Side-chain choices in a nanobody against a PAS domain

This site on a PAS domain-containing protein from Desulfovibrionaceae posed a mixed chemical problem. Nonpolar side chains lay among acidic groups and exposed backbone, so a binder had to cover greasy surface while compensating polar atoms for the water they lost. All structures and outcomes here were computed rather than measured, so read every effect on binding as a prediction.

Target sequence: MAHVQPEILESFKLMWNLYPSPVFLVHKDRDILATNKAAQGLGINAGIKCHSLCENQKVCPGCKANVSLKKNEGVRQLAFSSYSNMFMDGYWIPVDGVDDVYVHFGNDITEYVKPELLEGQK

Starting nanobody: QWQLVESGGGLVQAGGSLRLSCTASGFVRRIITMGWYRQTAGNEREWVAFIIGASVTEYADSVKGRFTISRDNAKNTVYLQMNSLKPEDTAVYYCAALTWNNAGEDHWGQGTPVTVSS

Backbone model:
Amino acid sequence: MAHVQPEILESFKLMWNLYPSPVFLVHKDRDILATNKAAQGLGINAGIKCHSLCENQKVCPGCKANVSLKKNEGVRQLAFSSYSNMFMDGYWIPVDGVDDVYVHFGNDITEYVKPELLEGQK
Amino acid sequence: QWQLVESGGGLVQAGGSLRLSCTASGFVRRIITMGWYRQTAGNEREWVAFIIGASVTEYADSVKGRFTISRDNAKNTVYLQMNSLKPEDTAVYYCAALTWNNAGEDHWGQGTPVTVSS
Repeated sequence: MAHVQPEILESFKLMWNLYPSPVFLVHKDRDILATNKAAQGLGINAGIKCHSLCENQKVCPGCKANVSLKKNEGVRQLAFSSYSNMFMDGYWIPVDGVDDVYVHFGNDITEYVKPELLEGQK
Repeated sequence: QWQLVESGGGLVQAGGSLRLSCTASGFVRRIITMGWYRQTAGNEREWVAFIIGASVTEYADSVKGRFTISRDNAKNTVYLQMNSLKPEDTAVYYCAALTWNNAGEDHWGQGTPVTVSS
């Protein structure tokens, strides 16, 4: 099981606990290390693989975590999630100064998406 | 908006089985978590089982090994297979669904009664 310093967990909770949609602190091997209040409200807690939420087997389609960690930069990806039937404005953001750990969240923007961008919903 | 419709409750002998189902209808985007609570007379509702996403499951200790939750995402339907039923499982069973944007507030069905006789 991947681990991170307790102060990183506390900083994550301090900054994100009241963010109004789910936020995850995740290791590069996809272990969820911490979740905010909104994610916990959905029953999502530390100790599972993040990709078990979209598929049972492997990294979710379109995951940018490896790209983000390799570049040591935040990455934004706007994409349809067939798992949740939502057009998601997704973010992967390395924790500055902490190897192999990133913050991941996404906001559902489906109601604002132009119809032509929904063509990938089949 | 959308509604939850439960079915499958009834009267069964101890040791028997029932399969509950619950279907979400109407605008059915963004349902992340589906599951079941139950309530006996004079008591608070207690959670029974949830399925998060495609296959992440959680069970109350009192039902582990006897109950199985599953989900058909194409139909927005959750199932609860209840085996080895005990009189203590007698309750009204409520379906619940949680959306990405509705964190912290459950959406409920009307409930389906289950009675387990000895």

Residues are numbered sequentially along each chain, without an antibody numbering scheme. At the start, the nanobody's CDR1 loop reached from target L42 to the region around target M86 and D108. CDR2 lay against target G43, I44, I48 and S52, while CDR3 met a largely nonpolar surface that included target P22, A38, L42 and M88. Each mutant was made from, and compared with, the working design, meaning the best sequence up to that point.

1. The mutant carrying L98I and A103P in CDR3 outperformed the starting design in silico. Binder A103 had touched target A38, whereas proline also covered G41 and L42. Isoleucine at 98 only grazed target G41 and L42, loosening leucine's hold on the latter. Binder A54 and S55 gained hydrogen bonds to the target backbone, while binder W100 lost its contacts with target F24 and G106. Proline may have added packing and stiffened the loop, but neither edit was tested alone. Both entered the working design.

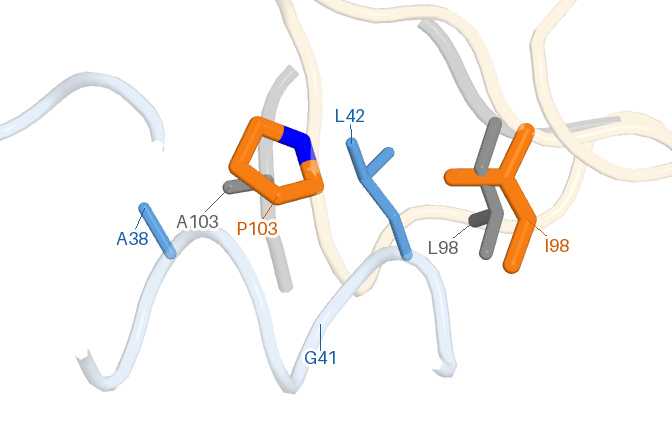
L98I and A103P beside target A38, G41 and L42, with old side chains gray, new ones orange and target residues blue. Here and below, any dashes link polar atoms that lie close in one sampled model; some don't hold up in repeat predictions, and the text doesn't count them.

2. R29Y, in CDR1, was predicted to destabilize the complex and was not kept. Arginine had rested on target T110 and formed a salt bridge with E111, but tyrosine lay against target M86 instead. Target D108 also lost its salt bridge to binder R30 and its hydrogen bond to binder N101, suggesting that the large ring disturbed the neighboring polar network.

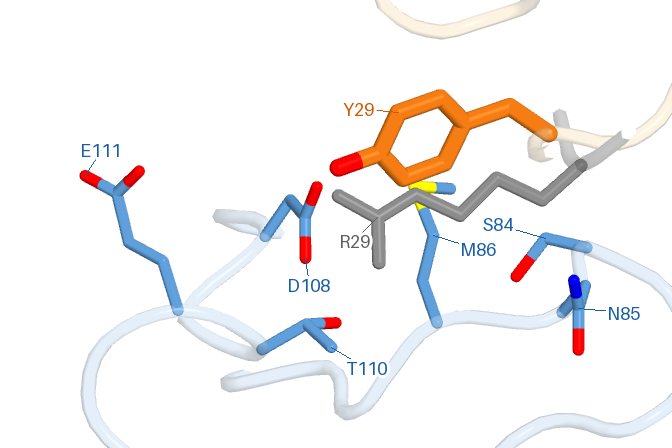
R29Y with target S84, N85, M86, D108, T110 and E111.

3. Combining R29T with the CDR3 edit T99Y gave a mutant that underperformed severely in silico. Binder R29 had engaged target T110 and E111, while binder T99 had only brushed target L42. The mutant could not be placed reliably on the target, so its contacts were unknown and neither edit could be singled out. Both were dropped.

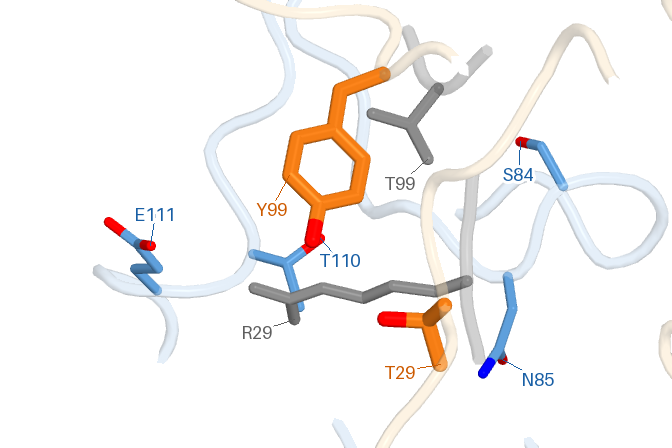
R29T and T99Y, shown with target S84, N85, T110 and E111.

4. R29S together with S55P, in CDR2, was predicted to destabilize the complex greatly, and the working design stood. Binder S55 had hydrogen-bonded to the backbone of target S52. No dependable arrangement emerged for the mutant. Proline might have distorted CDR2, and serine lacks arginine's reach toward target E111, but the effects could not be separated.

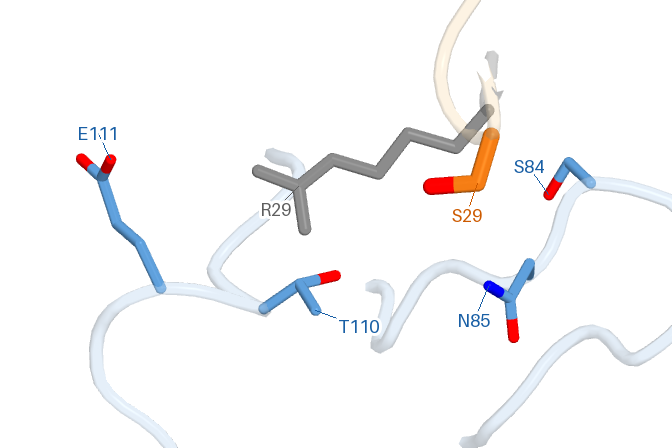
R29S near target S84, N85, T110 and E111.

5. With N101Y in CDR3, the nanobody underperformed in silico, so asparagine stayed. Tyrosine preserved the hydrogen bond to target D108 and added packing against it. Next door, however, binder W100 lost contact with target L42 and gained it with S21. The bulkier residue may have nudged the tryptophan into a poorer fit.

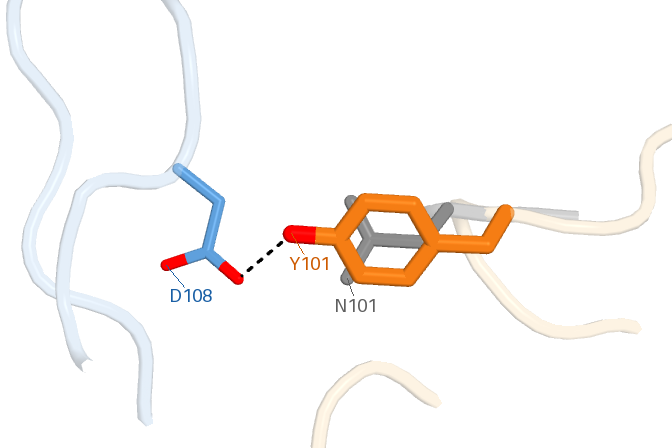
N101Y next to target D108.

6. P103H brought a large predicted destabilization and was discarded. Proline had fitted against target A38, G41 and L42, whereas histidine merely skimmed target P20. The backbone hydrogen bond between binder G104 and target G41 also disappeared. This helical patch probably suited a compact nonpolar ring better than a larger polar one.

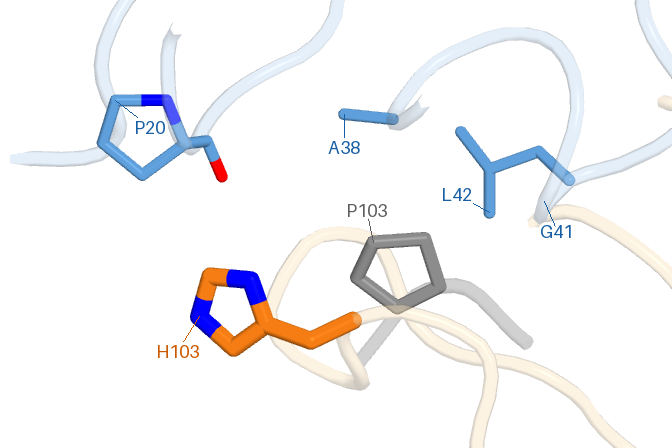
P103H among target P20, A38, G41 and L42.

7. R29H was predicted to stabilize the complex and joined the working design. Histidine gave up arginine's contact with target T110 and its salt bridge to E111, settling against target N85 instead. An exposed salt bridge often contributes little because water competes for both charges. Perhaps the small ring fitted here without the disruption seen with tyrosine.

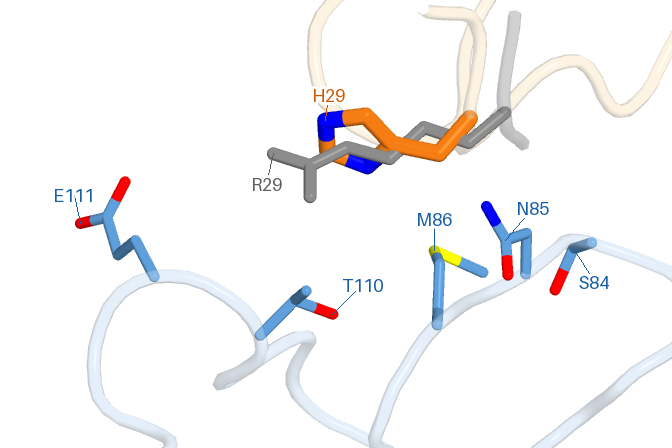
R29H alongside target S84, N85, M86, T110 and E111.

8. The CDR3 mutant W100G underperformed by a wide margin in silico. Tryptophan had spanned target P22, L42, M86 and M88, and without it no convincing complex was obtained. Glycine presumably left that hydrophobic surface uncovered and made the loop more flexible. Tryptophan was retained.

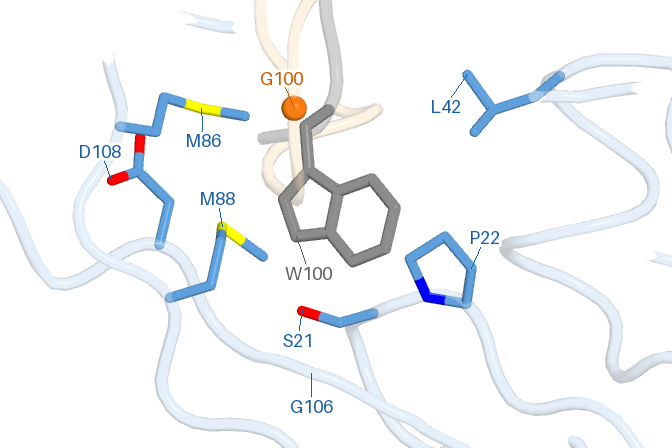
W100G with target S21, P22, L42, M86, M88, G106 and D108.

9. F50D, in CDR2, was predicted to destabilize the complex strongly and was rejected. Binder F50 had made no persistent contact with the target, and the mutant's placement was uncertain, so contacts did not explain the result. One possibility is that the aromatic ring supported the nanobody's own loops in a way that a charged aspartate could not.

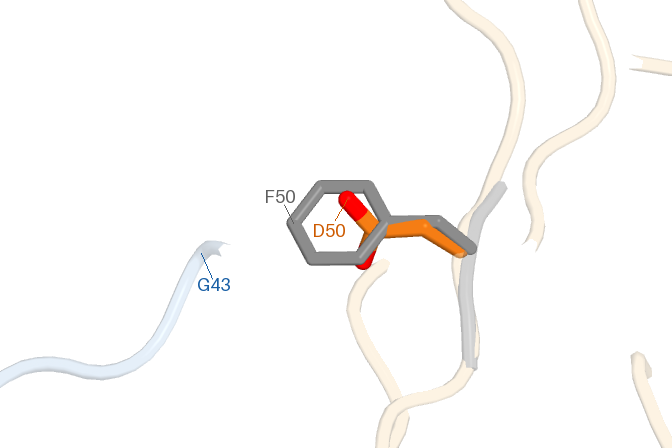
F50D laid onto the earlier design's pose, near target G43.

10. P103W markedly underperformed the working design in silico, and proline remained. Tryptophan still covered target A38, G41 and L42, and it added a hydrogen bond to the backbone of target P20. Binder W100 regained its bond to target G106, but binder N101 lost its bond to target D108. As with histidine at 103, extra bulk or the loss of proline's rigidity may have outweighed any new contact.

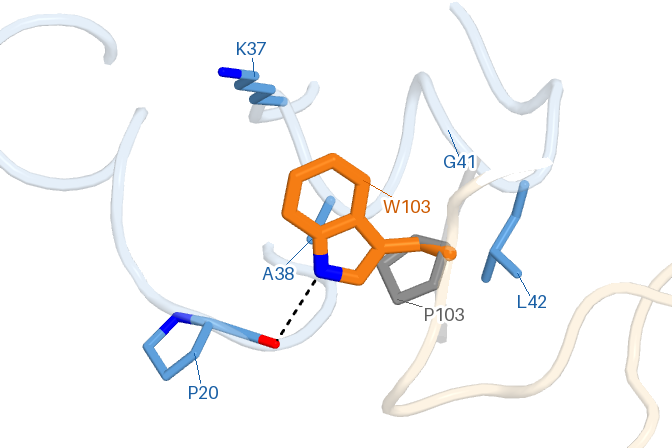
P103W beside target P20, K37, A38, G41 and L42.

11. For A54E, in CDR2, the prediction was a much less stable complex, so alanine was kept. It had nestled against target C54 and E55 while its backbone hydrogen-bonded to that of target L53. Glutamate lost that bond and the C54 contact, and brought a negative charge close to target E55. Repulsion and poorer backbone pairing probably both contributed.

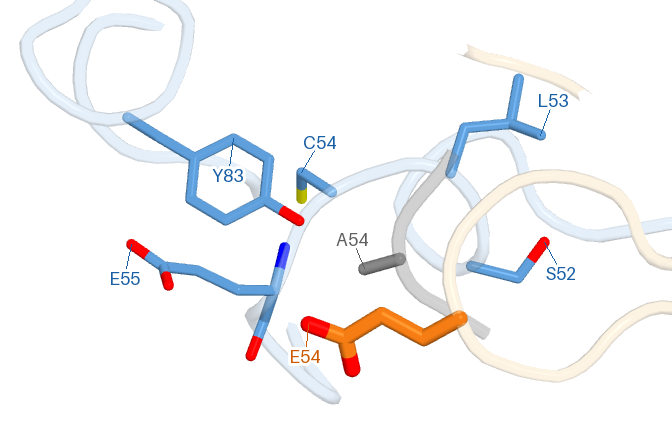
A54E with target S52, L53, C54, E55 and Y83.

12. N101D left predicted stability essentially unchanged and was not adopted. Asparagine's hydrogen bond to target D108 gave way to a close approach of like charges. That would ordinarily be unfavorable, so the contacts did not account for the tie. Considered alongside tyrosine, aspartate hinted that size mattered more than charge at this position.

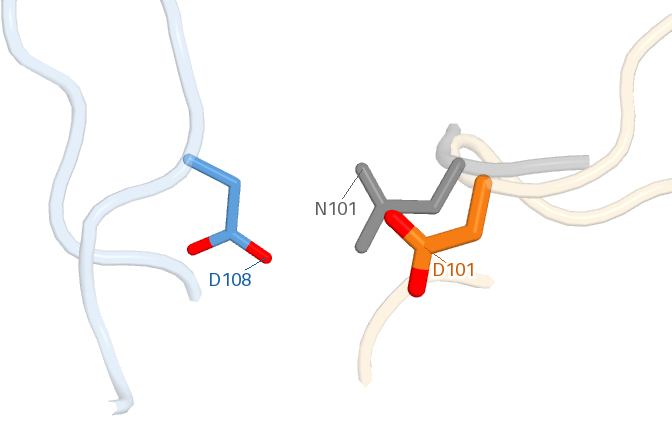
N101D beside target D108.

13. The double mutant W100F and N101S underperformed heavily in silico, and neither edit was carried forward. The original pair had covered target P22, L42, M86 and M88 and hydrogen-bonded to target D108. The new pair yielded no trustworthy binding geometry. Phenylalanine may have been too small to span the patch, although serine's share of the loss was unknown.

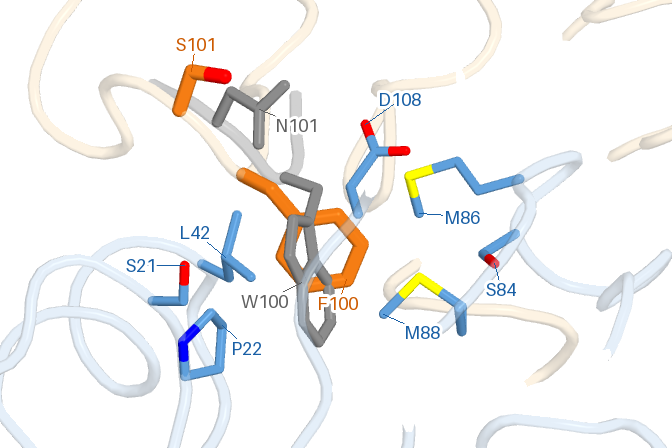
W100F and N101S with target S21, P22, L42, S84, M86, M88 and D108.

14. R30G, in CDR1, outperformed the working design in silico and became part of it. Glycine surrendered arginine's packing against target M86 and D108, along with the salt bridge to D108, but preserved the backbone hydrogen bond to target S84. Binder H29 now hydrogen-bonded to target D108. Removing the long side chain plausibly let histidine reach the carboxylate, an example of how an edit can act through a neighbor.

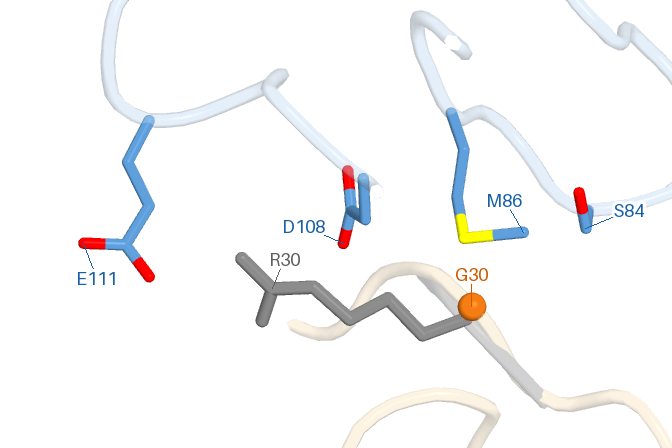
R30G near target S84, M86, D108 and E111.

15. M34W, also in CDR1, performed about level with the working design in silico, and methionine stayed. Neither side chain made lasting contact with the target, which may explain the indifference. A hydrogen bond appeared between binder N73 and the backbone of target Y83, without a clear predicted benefit.

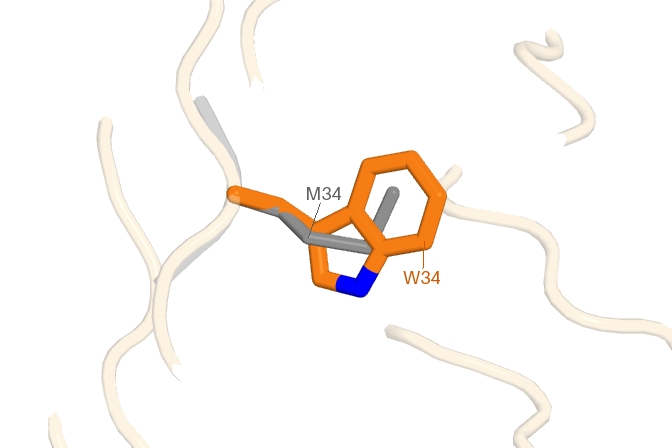
M34W, with no target residue close enough to be drawn.

16. Pairing G30I with the CDR2 edit V56Y was predicted to destabilize the complex severely, and both were set aside. Binder G30 had paired with the backbone of target S84, and binder V56 had rested against target I48 and S52. The mutant had no well-defined position on the target. Added bulk could have crowded either site, but the cause remained unresolved.

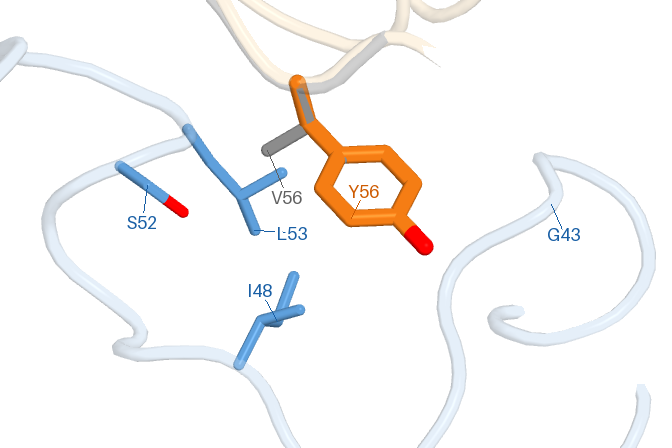
V56Y laid onto the earlier design's pose, with target G43, I48, S52 and L53.

The best design overall was mutant 14, which carried R29H, R30G, L98I and A103P. It far outperformed the starting nanobody in silico, and its interface was modelled with confidence.

Final sequence: QWQLVESGGGLVQAGGSLRLSCTASGFVHGIITMGWYRQTAGNEREWVAFIIGASVTEYADSVKGRFTISRDNAKNTVYLQMNSLKPEDTAVYYCAAITWNNPGEDHWGQGTPVTVSS

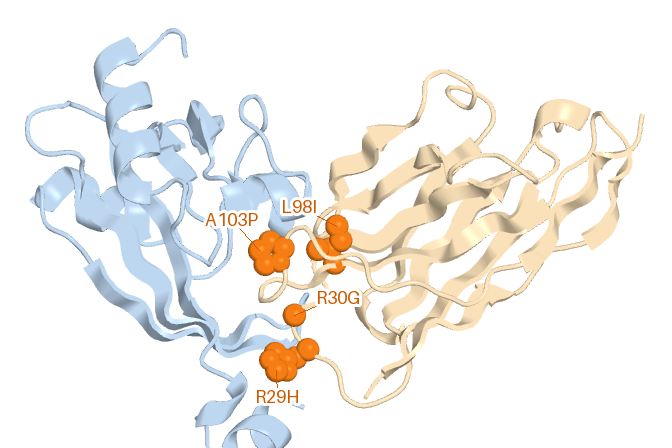
The whole final complex, with the target pale blue, the binder pale orange and side chains that differ from the start as orange spheres.

Taken together, the predictions favored a hydrophobic center supplied by CDR3. Binder W100 laid a broad aromatic surface over target P22, M86 and M88, while compact P103 covered target A38, G41 and L42. Binder I32 and I98 added aliphatic packing against target L42. Around this center, hydrogen bonds to the target backbone ran from binder G30 to S84, T33 to L42, A54 to L53, S55 to S52 and G104 to G41, although not all of these positions were varied.

Near target D108, the favored binder combination was histidine at 29, glycine at 30 and a modest polar residue at 101, either asparagine or, in the one background tested, aspartate. In CDR2, the predictions favored keeping F50 and a small, uncharged residue at 54, with I52 and V56 providing nonpolar contact. They argued against removing the side chain at binder position 100, placing bulky rings at 103 or tyrosine at 29 or 101, and introducing an acid at 50 or 54.